Researcher: The target is the PepSY domain-containing protein from Candidatus Lokiarchaeota.

Target sequence: MNESLNSLFSRWNELNAQIAQDLGSFDFESIKKIRKEQKQIENSIYDEVLLKAPQDIKQILPEECGEMEMGYEMSKNKFYFVMEAPDQDEEGPMILDAITIDSSGNVELIKDFEPPE

Starting nanobody, numbered sequentially along the chain: QVQLQESGGGLVQAGGSLRLSCAASGGTSRIAVMAWFRQAPGKAREFAAGIRWRGDSTDYEDSVKGRFTISRDNAKNTMYLQMNSLKPEDTAVYYCAAWARYPFNPGVLLYLVEYWGKGTQVTVSS

The predicted pose of the binder on its target:
Amino acid sequence: MNESLNSLFSRWNELNAQIAQDLGSFDFESIKKIRKEQKQIENSIYDEVLLKAPQDIKQILPEECGEMEMGYEMSKNKFYFVMEAPDQDEEGPMILDAITIDSSGNVELIKDFEPPE
Amino acid sequence: QVQLQESGGGLVQAGGSLRLSCAASGGTSRIAVMAWFRQAPGKAREFAAGIRWRGDSTDYEDSVKGRFTISRDNAKNTMYLQMNSLKPEDTAVYYCAAWARYPFNPGVLLYLVEYWGKGTQVTVSS
Repeated sequence: MNESLNSLFSRWNELNAQIAQDLGSFDFESIKKIRKEQKQIENSIYDEVLLKAPQDIKQILPEECGEMEMGYEMSKNKFYFVMEAPDQDEEGPMILDAITIDSSGNVELIKDFEPPE
Repeated sequence: QVQLQESGGGLVQAGGSLRLSCAASGGTSRIAVMAWFRQAPGKAREFAAGIRWRGDSTDYEDSVKGRFTISRDNAKNTMYLQMNSLKPEDTAVYYCAAWARYPFNPGVLLYLVEYWGKGTQVTVSS
């Protein structure tokens, strides 16, 4: 199947809606199953990041998304992986970067990313 | 980042009571649900009790209904588990867990994050 990034983003977000329902009813077994499918989708999206990232971004990427925090911005159809910035100041606050991929496969690095609280 | 710290575990005689606490710190504004799970020796970690962080909804595993009461104090960001009429079968490591939903930008993007405490041992002697 030619599984587009649109298709992966859509399925990931559909599973979020199901998680919200299951969380409200304390159905943690269902959430566990859904998260397993979501993790497979997250890995597939990250494989596309590794494939399509510009070389200067690719050099700094981990081999796998692992336990990165992730997000989806529906209005821009963009998926986010949040990572610790390289070469951090040893005495400063922790600096985060984000790697994004849009539905066309454009990969960007956002330095000094502040996730919403 | 949410951090969870359990306290209140210990050794107690069958029929006795304990009260567990779980203090949450860090970015707690997005917590939607908190729960207690327990893990007896050699067994899988299993749900015991859960509470919505907003509203009055709670749930309990059948074997603890009527004996355990989950509650919260949002001003202290603390969840409690009152455990009465304890039985040797309640012996386990008890874990506090939290599920948070974060909007990721304007327009309400949400993803689910789980946080777990390190656990507190409850031992019920016969």

Modeller: All structures and binding changes here are computational predictions, not experimental observations.

Researcher: What does the binder replacement Asn105→Gly in CDR3 do?

Modeller: Predicted binding is about the same, so the starting design remains the baseline. Asn105 lies against the target's Glu73 and hydrogen-bonds to it, whereas glycine only grazes target Pro116. That hydrogen bond seems to contribute little overall.

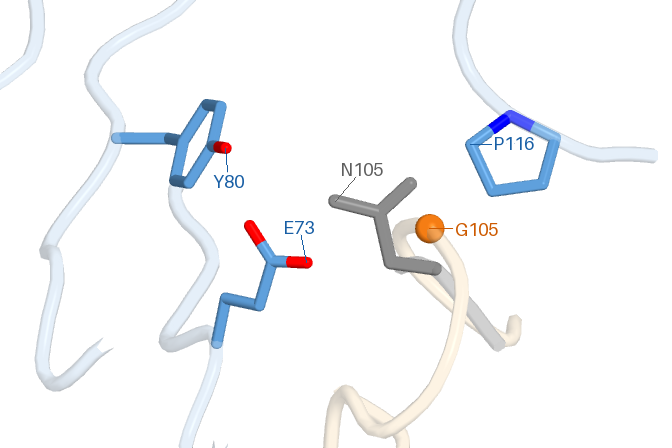
Asn105→Gly near target Glu73, Tyr80 and Pro116, with the old side chain gray, the new one orange and target residues blue. The close-ups each come from a single predicted structure, whose polar contacts are dashed; some don't hold up in repeat predictions, and the text doesn't count them.

Researcher: What about Gly27→Leu in CDR1 with Leu110→Ile in CDR3?

Modeller: The predicted effect is neutral, and neither is kept. Binder position 27 makes no lasting target contact either way. Position 110 hydrogen-bonds to target Asn16 through its backbone, which isoleucine can do just as leucine does.

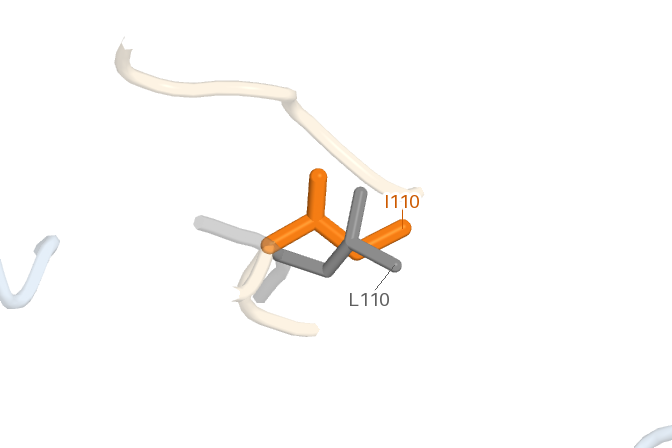
Leu110→Ile, with no target residue near enough to be shown.

Researcher: And Val33→Met in CDR1?

Modeller: It is predicted to bind worse, so valine stays. Val33 sits against a hydrophobic target patch of Leu23, Phe26 and Phe28. With methionine, the model cannot place the binder reliably; the longer side chain may not fit there.

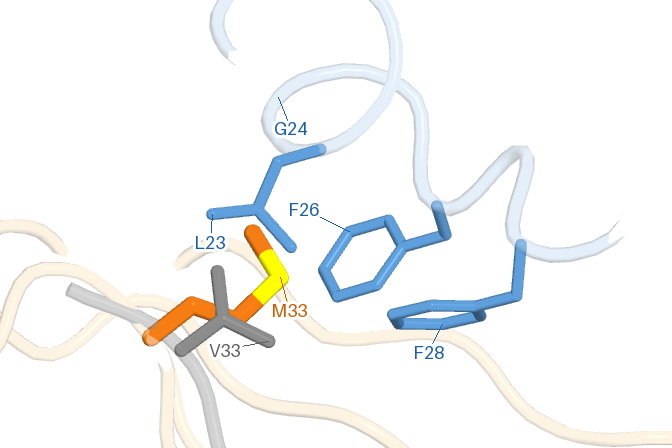
Val33→Met beside target Leu23, Phe26 and Phe28.

Researcher: How do Arg101→Met and Gly107→Asp, both in CDR3, fare?

Modeller: They come out ahead in the prediction and enter the baseline. Arg101 only brushes target Ala20 and Leu23, while the nonpolar methionine settles against Ala20. Gly107 has no stable contact, but Asp107 hydrogen-bonds to the side chain and backbone of target Ser75, and its own backbone bonds to that of target Met74. This comes despite the nearby negative charge of target Glu73. The trial does not separate the two contributions.

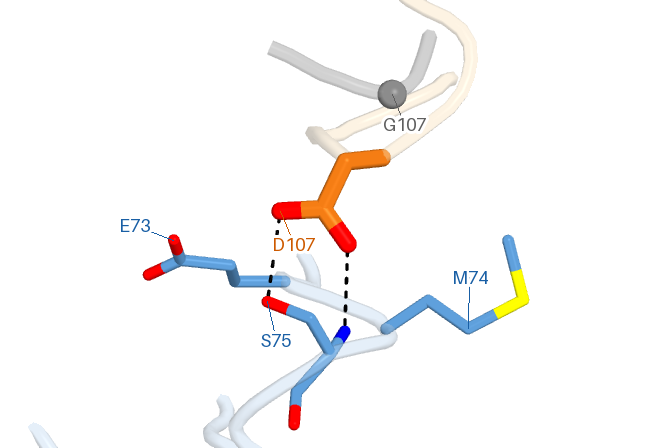
Gly107→Asp with target Glu73, Met74 and Ser75.

Researcher: What happens with Asp59→Lys in CDR2?

Modeller: It comes out level in the prediction and is not adopted. Both side chains rest on target Phe26, so charge appears to matter little here. Elsewhere, binder Arg52 trades target Phe26 for Gly24, and binder Leu109 loses its packing against target Tyr72.

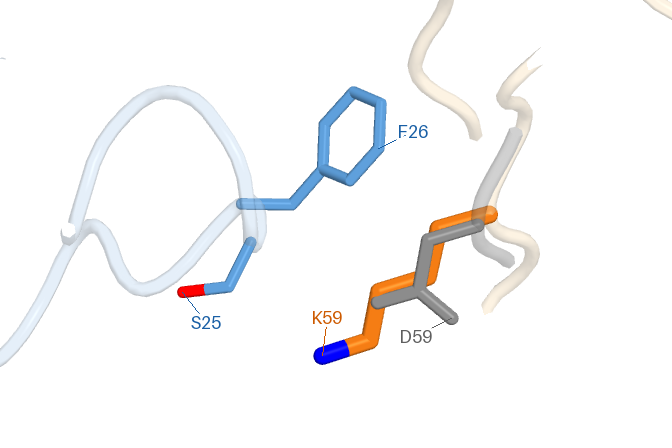
Asp59→Lys beside target Ser25 and Phe26.

Researcher: And Gly50→Leu in CDR2 with Leu109→Ile in CDR3?

Modeller: That design is far less likely to bind, by the model, and is dropped. In the baseline, Gly50 skims target Phe26, while Leu109 lies against target Tyr72 and shares a backbone hydrogen bond with it. The variant has no dependable placement, so its contacts cannot explain the loss. Added bulk at 50 or altered branching at 109 could be responsible.

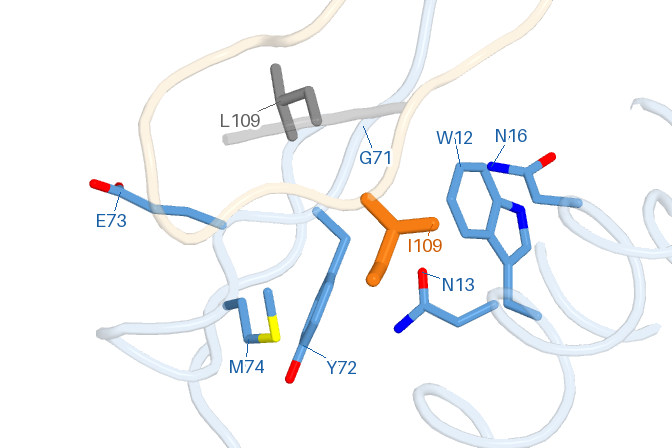
Leu109→Ile, overlaid on the baseline's pose, near target Asn13, Tyr72 and Met74.

Researcher: What about Arg52→Glu in CDR2 with Leu112→Val in CDR3?

Modeller: Predicted binding hardly changes, and the baseline stands. Arg52 leans on target Phe26, which glutamate scarcely reaches. Val112 keeps leucine's contact with target Ile19 and adds a hydrogen bond from its backbone to target Asn16. A smaller hydrophobic residue seems acceptable at 112, though opposing effects could be cancelling.

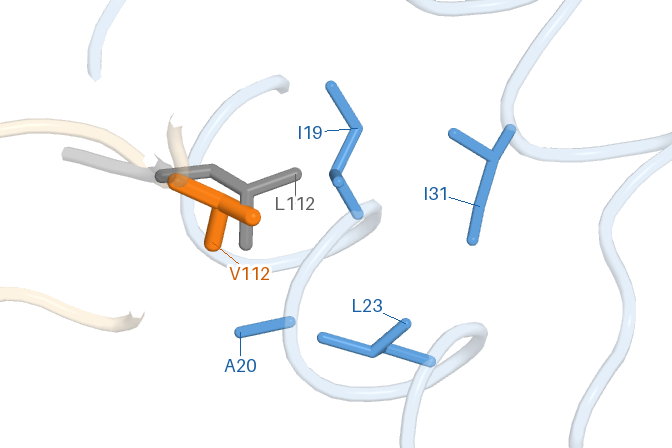
Leu112→Val near target Ile19, Ala20, Leu23 and Ile31.

Researcher: What do Trp99→Phe and Val108→Ile do in CDR3?

Modeller: Together they are predicted to stabilize the complex, and both are carried forward. Phe99 covers target Leu23 and Phe28 as tryptophan does, with a smaller aromatic group. Ile108 keeps valine's contact with target Glu73 and, being a carbon larger, also reaches Pro116. Binder Arg52 gains a hydrogen bond to the backbone of target Gly24, while binder Val33 and Ala35 lose their packing against target Phe28. A closer overall fit is plausible, but neither replacement can be credited alone.

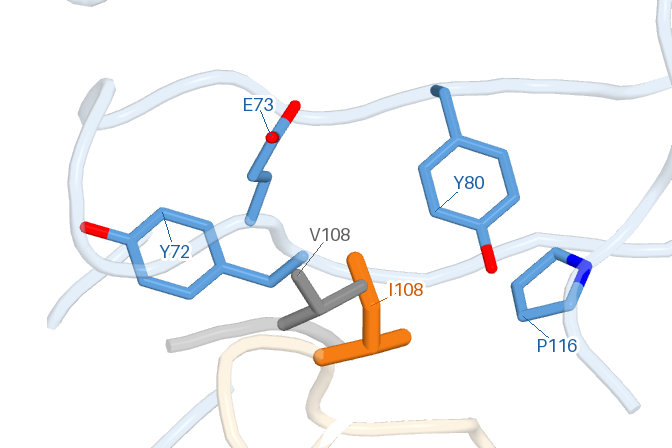
Val108→Ile among target Tyr72, Glu73, Tyr80 and Pro116.

Researcher: How about Ser29→Asn in CDR1 with Leu112→Asp?

Modeller: The predicted effect is strongly negative, so both are discarded. Binder position 29 only grazes target Glu117 either way. Leu112 lies against target Ile19 and Arg35, whereas aspartate gives up those contacts and sits near the negatively charged target Glu69. Other CDR3 contacts rearrange too. Lost hydrophobic packing and charge repulsion at 112 are the likely causes.

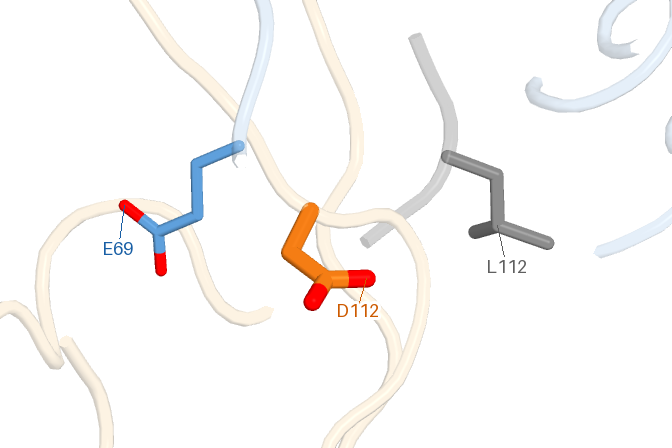
Leu112→Asp near target Glu69, with the old binder overlaid on the new pose.

Researcher: And Arg52→Asp with Leu109→Ile?

Modeller: This pair comes out behind in the prediction and is not kept. Asp52 loses arginine's hydrogen bond to target Gly24 and only brushes Phe26. Ile109 retains the backbone bond to target Tyr72 and the contact with Met74, but no longer packs against Asn13 or Tyr72. Since an acidic residue at 52 is tolerated in an earlier pair, suspicion falls on isoleucine's shape, without proof.

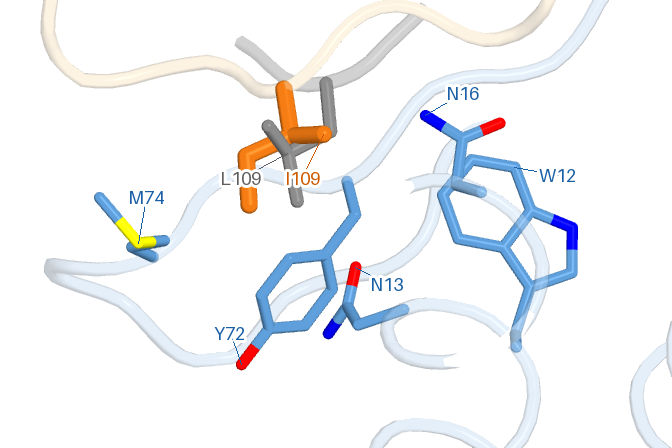
Leu109→Ile beside target Asn13, Tyr72 and Met74.

Researcher: What does Leu109→Asn do on its own?

Modeller: It is predicted to destabilize the complex, so leucine remains. Asparagine preserves the backbone bond to target Tyr72 but loses the packing against Asn13, Tyr72 and Met74. Binder Asp107 and Tyr111 also lose contacts. This suggests that leucine's nonpolar side chain helps seat the surrounding loop, which the backbone bond alone cannot do.

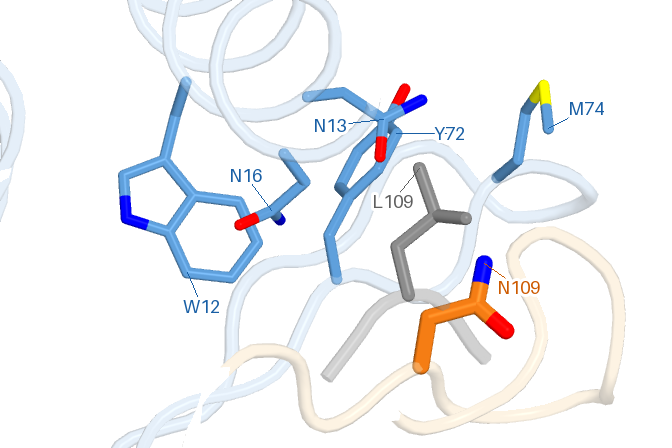
Leu109→Asn near target Asn13, Tyr72 and Met74.

Researcher: And Ser29→Tyr?

Modeller: The design is about as likely to bind, by the model, and serine stays. Tyrosine reaches target Glu117, packing against it and forming a hydrogen bond where serine makes only glancing contact. Glu117 ends the target chain and may be too mobile to offer much.

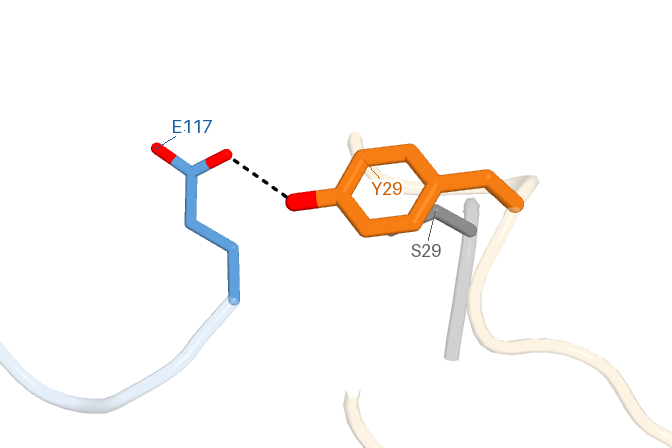
Ser29→Tyr beside target Glu117.

Researcher: What about Phe104→Asn with Leu112→Asn, both in CDR3?

Modeller: The variant is predicted to bind worse and is set aside. Asn104 loses phenylalanine's contact with target Glu117. Asn112 leaves target Ile19 and Arg35 for Glu69 and a hydrogen bond to the Met70 backbone. The whole binder shifts, and its Leu110 loses the bond to target Asn16. The new contacts apparently do not make up for the hydrophobic side chains, though each replacement's share is unclear.

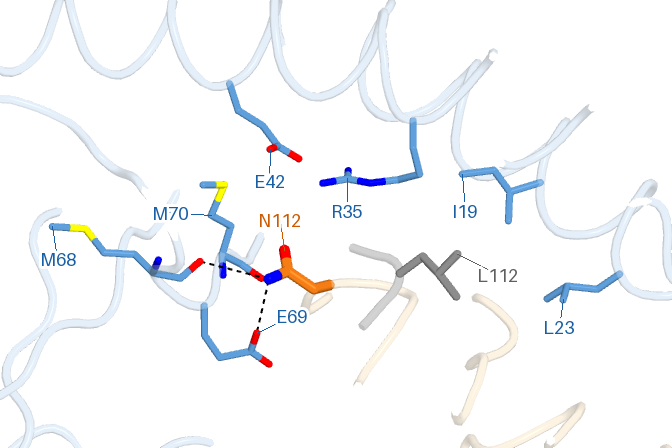
Leu112→Asn with target Ile19, Arg35, Glu69 and Met70.

Researcher: How does Tyr111→Leu in CDR3 fare?

Modeller: The predicted effect is positive, and it joins the baseline. Both residues lie against target Trp12 and Met70 and share a backbone hydrogen bond with Met70. Leucine gives up tyrosine's contact with target Glu69 and meets Arg35 and Glu42 instead. A compact aliphatic side chain may fit among these residues more comfortably than a long, flat phenol.

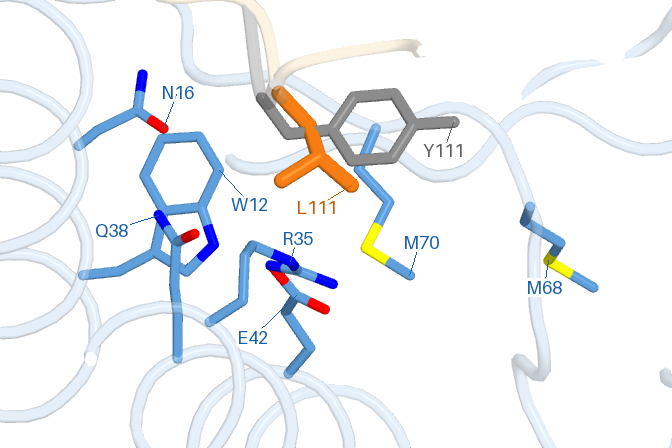
Tyr111→Leu among target Trp12, Arg35, Glu42 and Met70.

Researcher: And Ala35→Met in CDR1 with Leu111→Ile?

Modeller: They come out behind in the prediction, leaving the baseline unchanged. Ala35 just skims target Phe28, while methionine contacts Phe26, and binder Trp116 takes over from binder Phe47 against target Phe28. Ile111 keeps leucine's contacts except target Glu42. Either crowding at the aromatic patch or the changed branching at 111 could account for it.

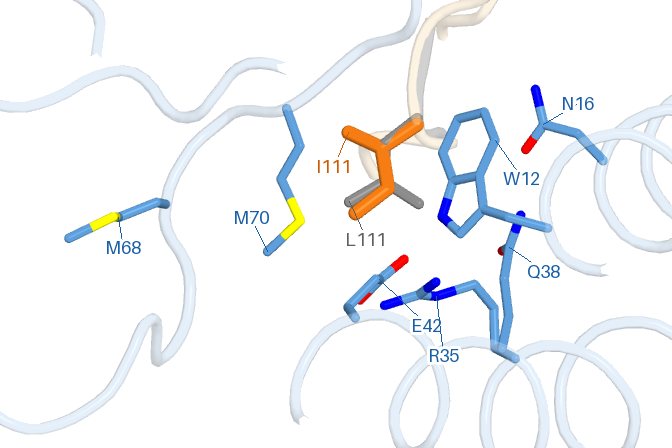
Leu111→Ile near target Trp12, Arg35, Glu42 and Met70.

Researcher: What happens with Met101→His?

Modeller: It is less likely to bind, by the model, so methionine is retained. In this baseline, Met101 stretches along a target helix, touching Asn16, Ile19, Ala20 and Leu23. Histidine keeps only Ala20. Its rigid, more polar ring probably cannot follow that largely nonpolar surface as a flexible methionine can.

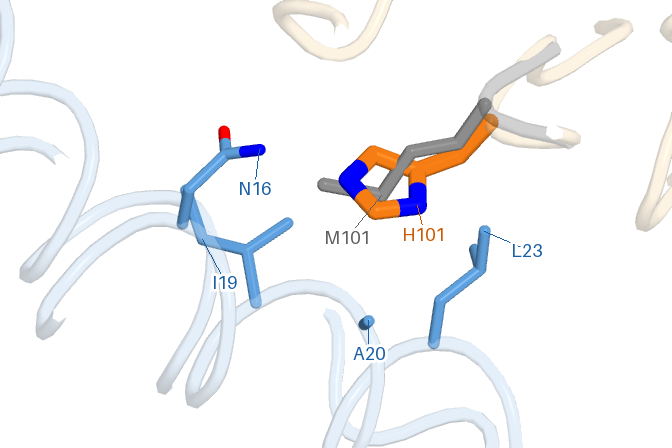
Met101→His beside target Asn16, Ile19, Ala20 and Leu23.

Researcher: What about Leu110→Arg with Leu111→Pro?

Modeller: The prediction is roughly a tie, so both leucines stay. Arg110 keeps the backbone bond to target Asn16, adding a salt bridge to Glu69 and a hydrogen bond to the Pro116 backbone. Binder Pro111 still touches target Trp12 and Met70 but loses Arg35 and Glu42. The backbone bond to Met70 also goes, consistent with proline's lack of an amide hydrogen. Gains at one position may offset losses at the other.

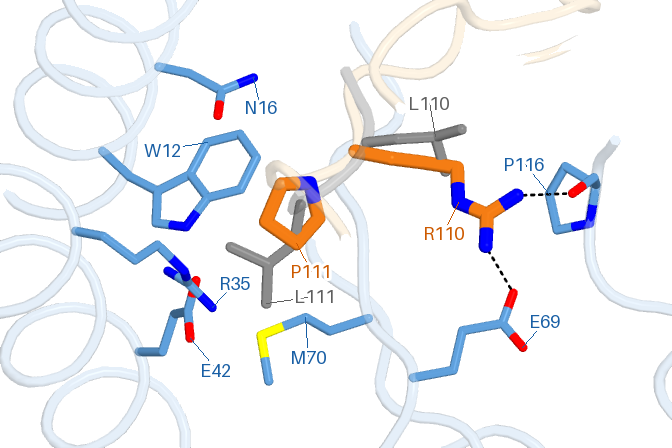
Leu110→Arg and Leu111→Pro with target Trp12, Asn16, Glu69, Met70 and Pro116.

Researcher: And Asp107→Lys?

Modeller: It is predicted to destabilize the complex greatly, and aspartate stays. A positive charge might seem a natural partner for target Glu73, yet lysine only brushes Tyr72, Glu73 and Met74. The hydrogen bonds to target Met74 and Ser75 disappear, and binder Phe104 loses its hold on target Glu117. Aspartate's short reach and ability to accept hydrogen bonds appear to matter more than charge matching.

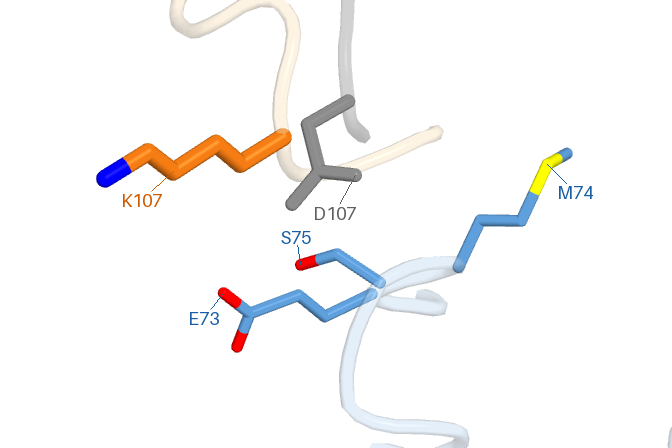
Asp107→Lys near target Glu73, Met74 and Ser75.

Researcher: Which design is best overall?

Modeller: The one carrying Trp99→Phe, Arg101→Met, Gly107→Asp, Val108→Ile and Tyr111→Leu, all in CDR3. It is predicted to bind far better than the start, and its interface is modelled with confidence.

Its sequence is: QVQLQESGGGLVQAGGSLRLSCAASGGTSRIAVMAWFRQAPGKAREFAAGIRWRGDSTDYEDSVKGRFTISRDNAKNTMYLQMNSLKPEDTAVYYCAAFAMYPFNPDILLLLVEYWGKGTQVTVSS

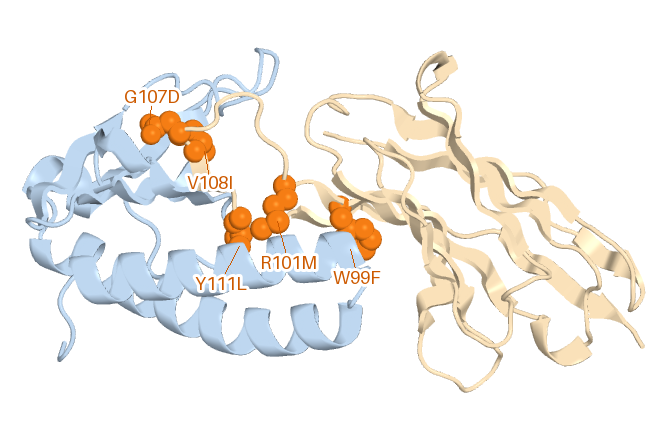
The whole final complex, with the target pale blue, the binder pale orange and side chains that differ from the start as orange spheres.

Researcher: What does this target want from a binder?

Modeller: The predictions favor a CDR3 anchored by backbone hydrogen bonds, from binder positions 107, 109, 110 and 111 to target Met74, Tyr72, Asn16 and Met70 respectively. Among side chains, they favor aspartate at 107 to bond with target Ser75, leucine at 109 against target Asn13, Tyr72 and Met74, and leucine at 111 against target Trp12 and Met70. The target helix bearing Ile19 suits a flexible methionine at 101 and an aliphatic residue at 112.

The target's Leu23, Phe26 and Phe28 patch takes mostly hydrophobic cover, from binder Val33, Phe99 and the framework's Phe37 and Phe47. Binder Phe99 and Ile108 are favored as a pair, while positions 29 and 59 appear permissive.

The predictions argue against lysine at 107, asparagine at 109, histidine at 101 and methionine at 33. On the weaker evidence of paired replacements, they also discourage polar or acidic residues at 112, isoleucine at 109 and extra bulk at 35 or 50.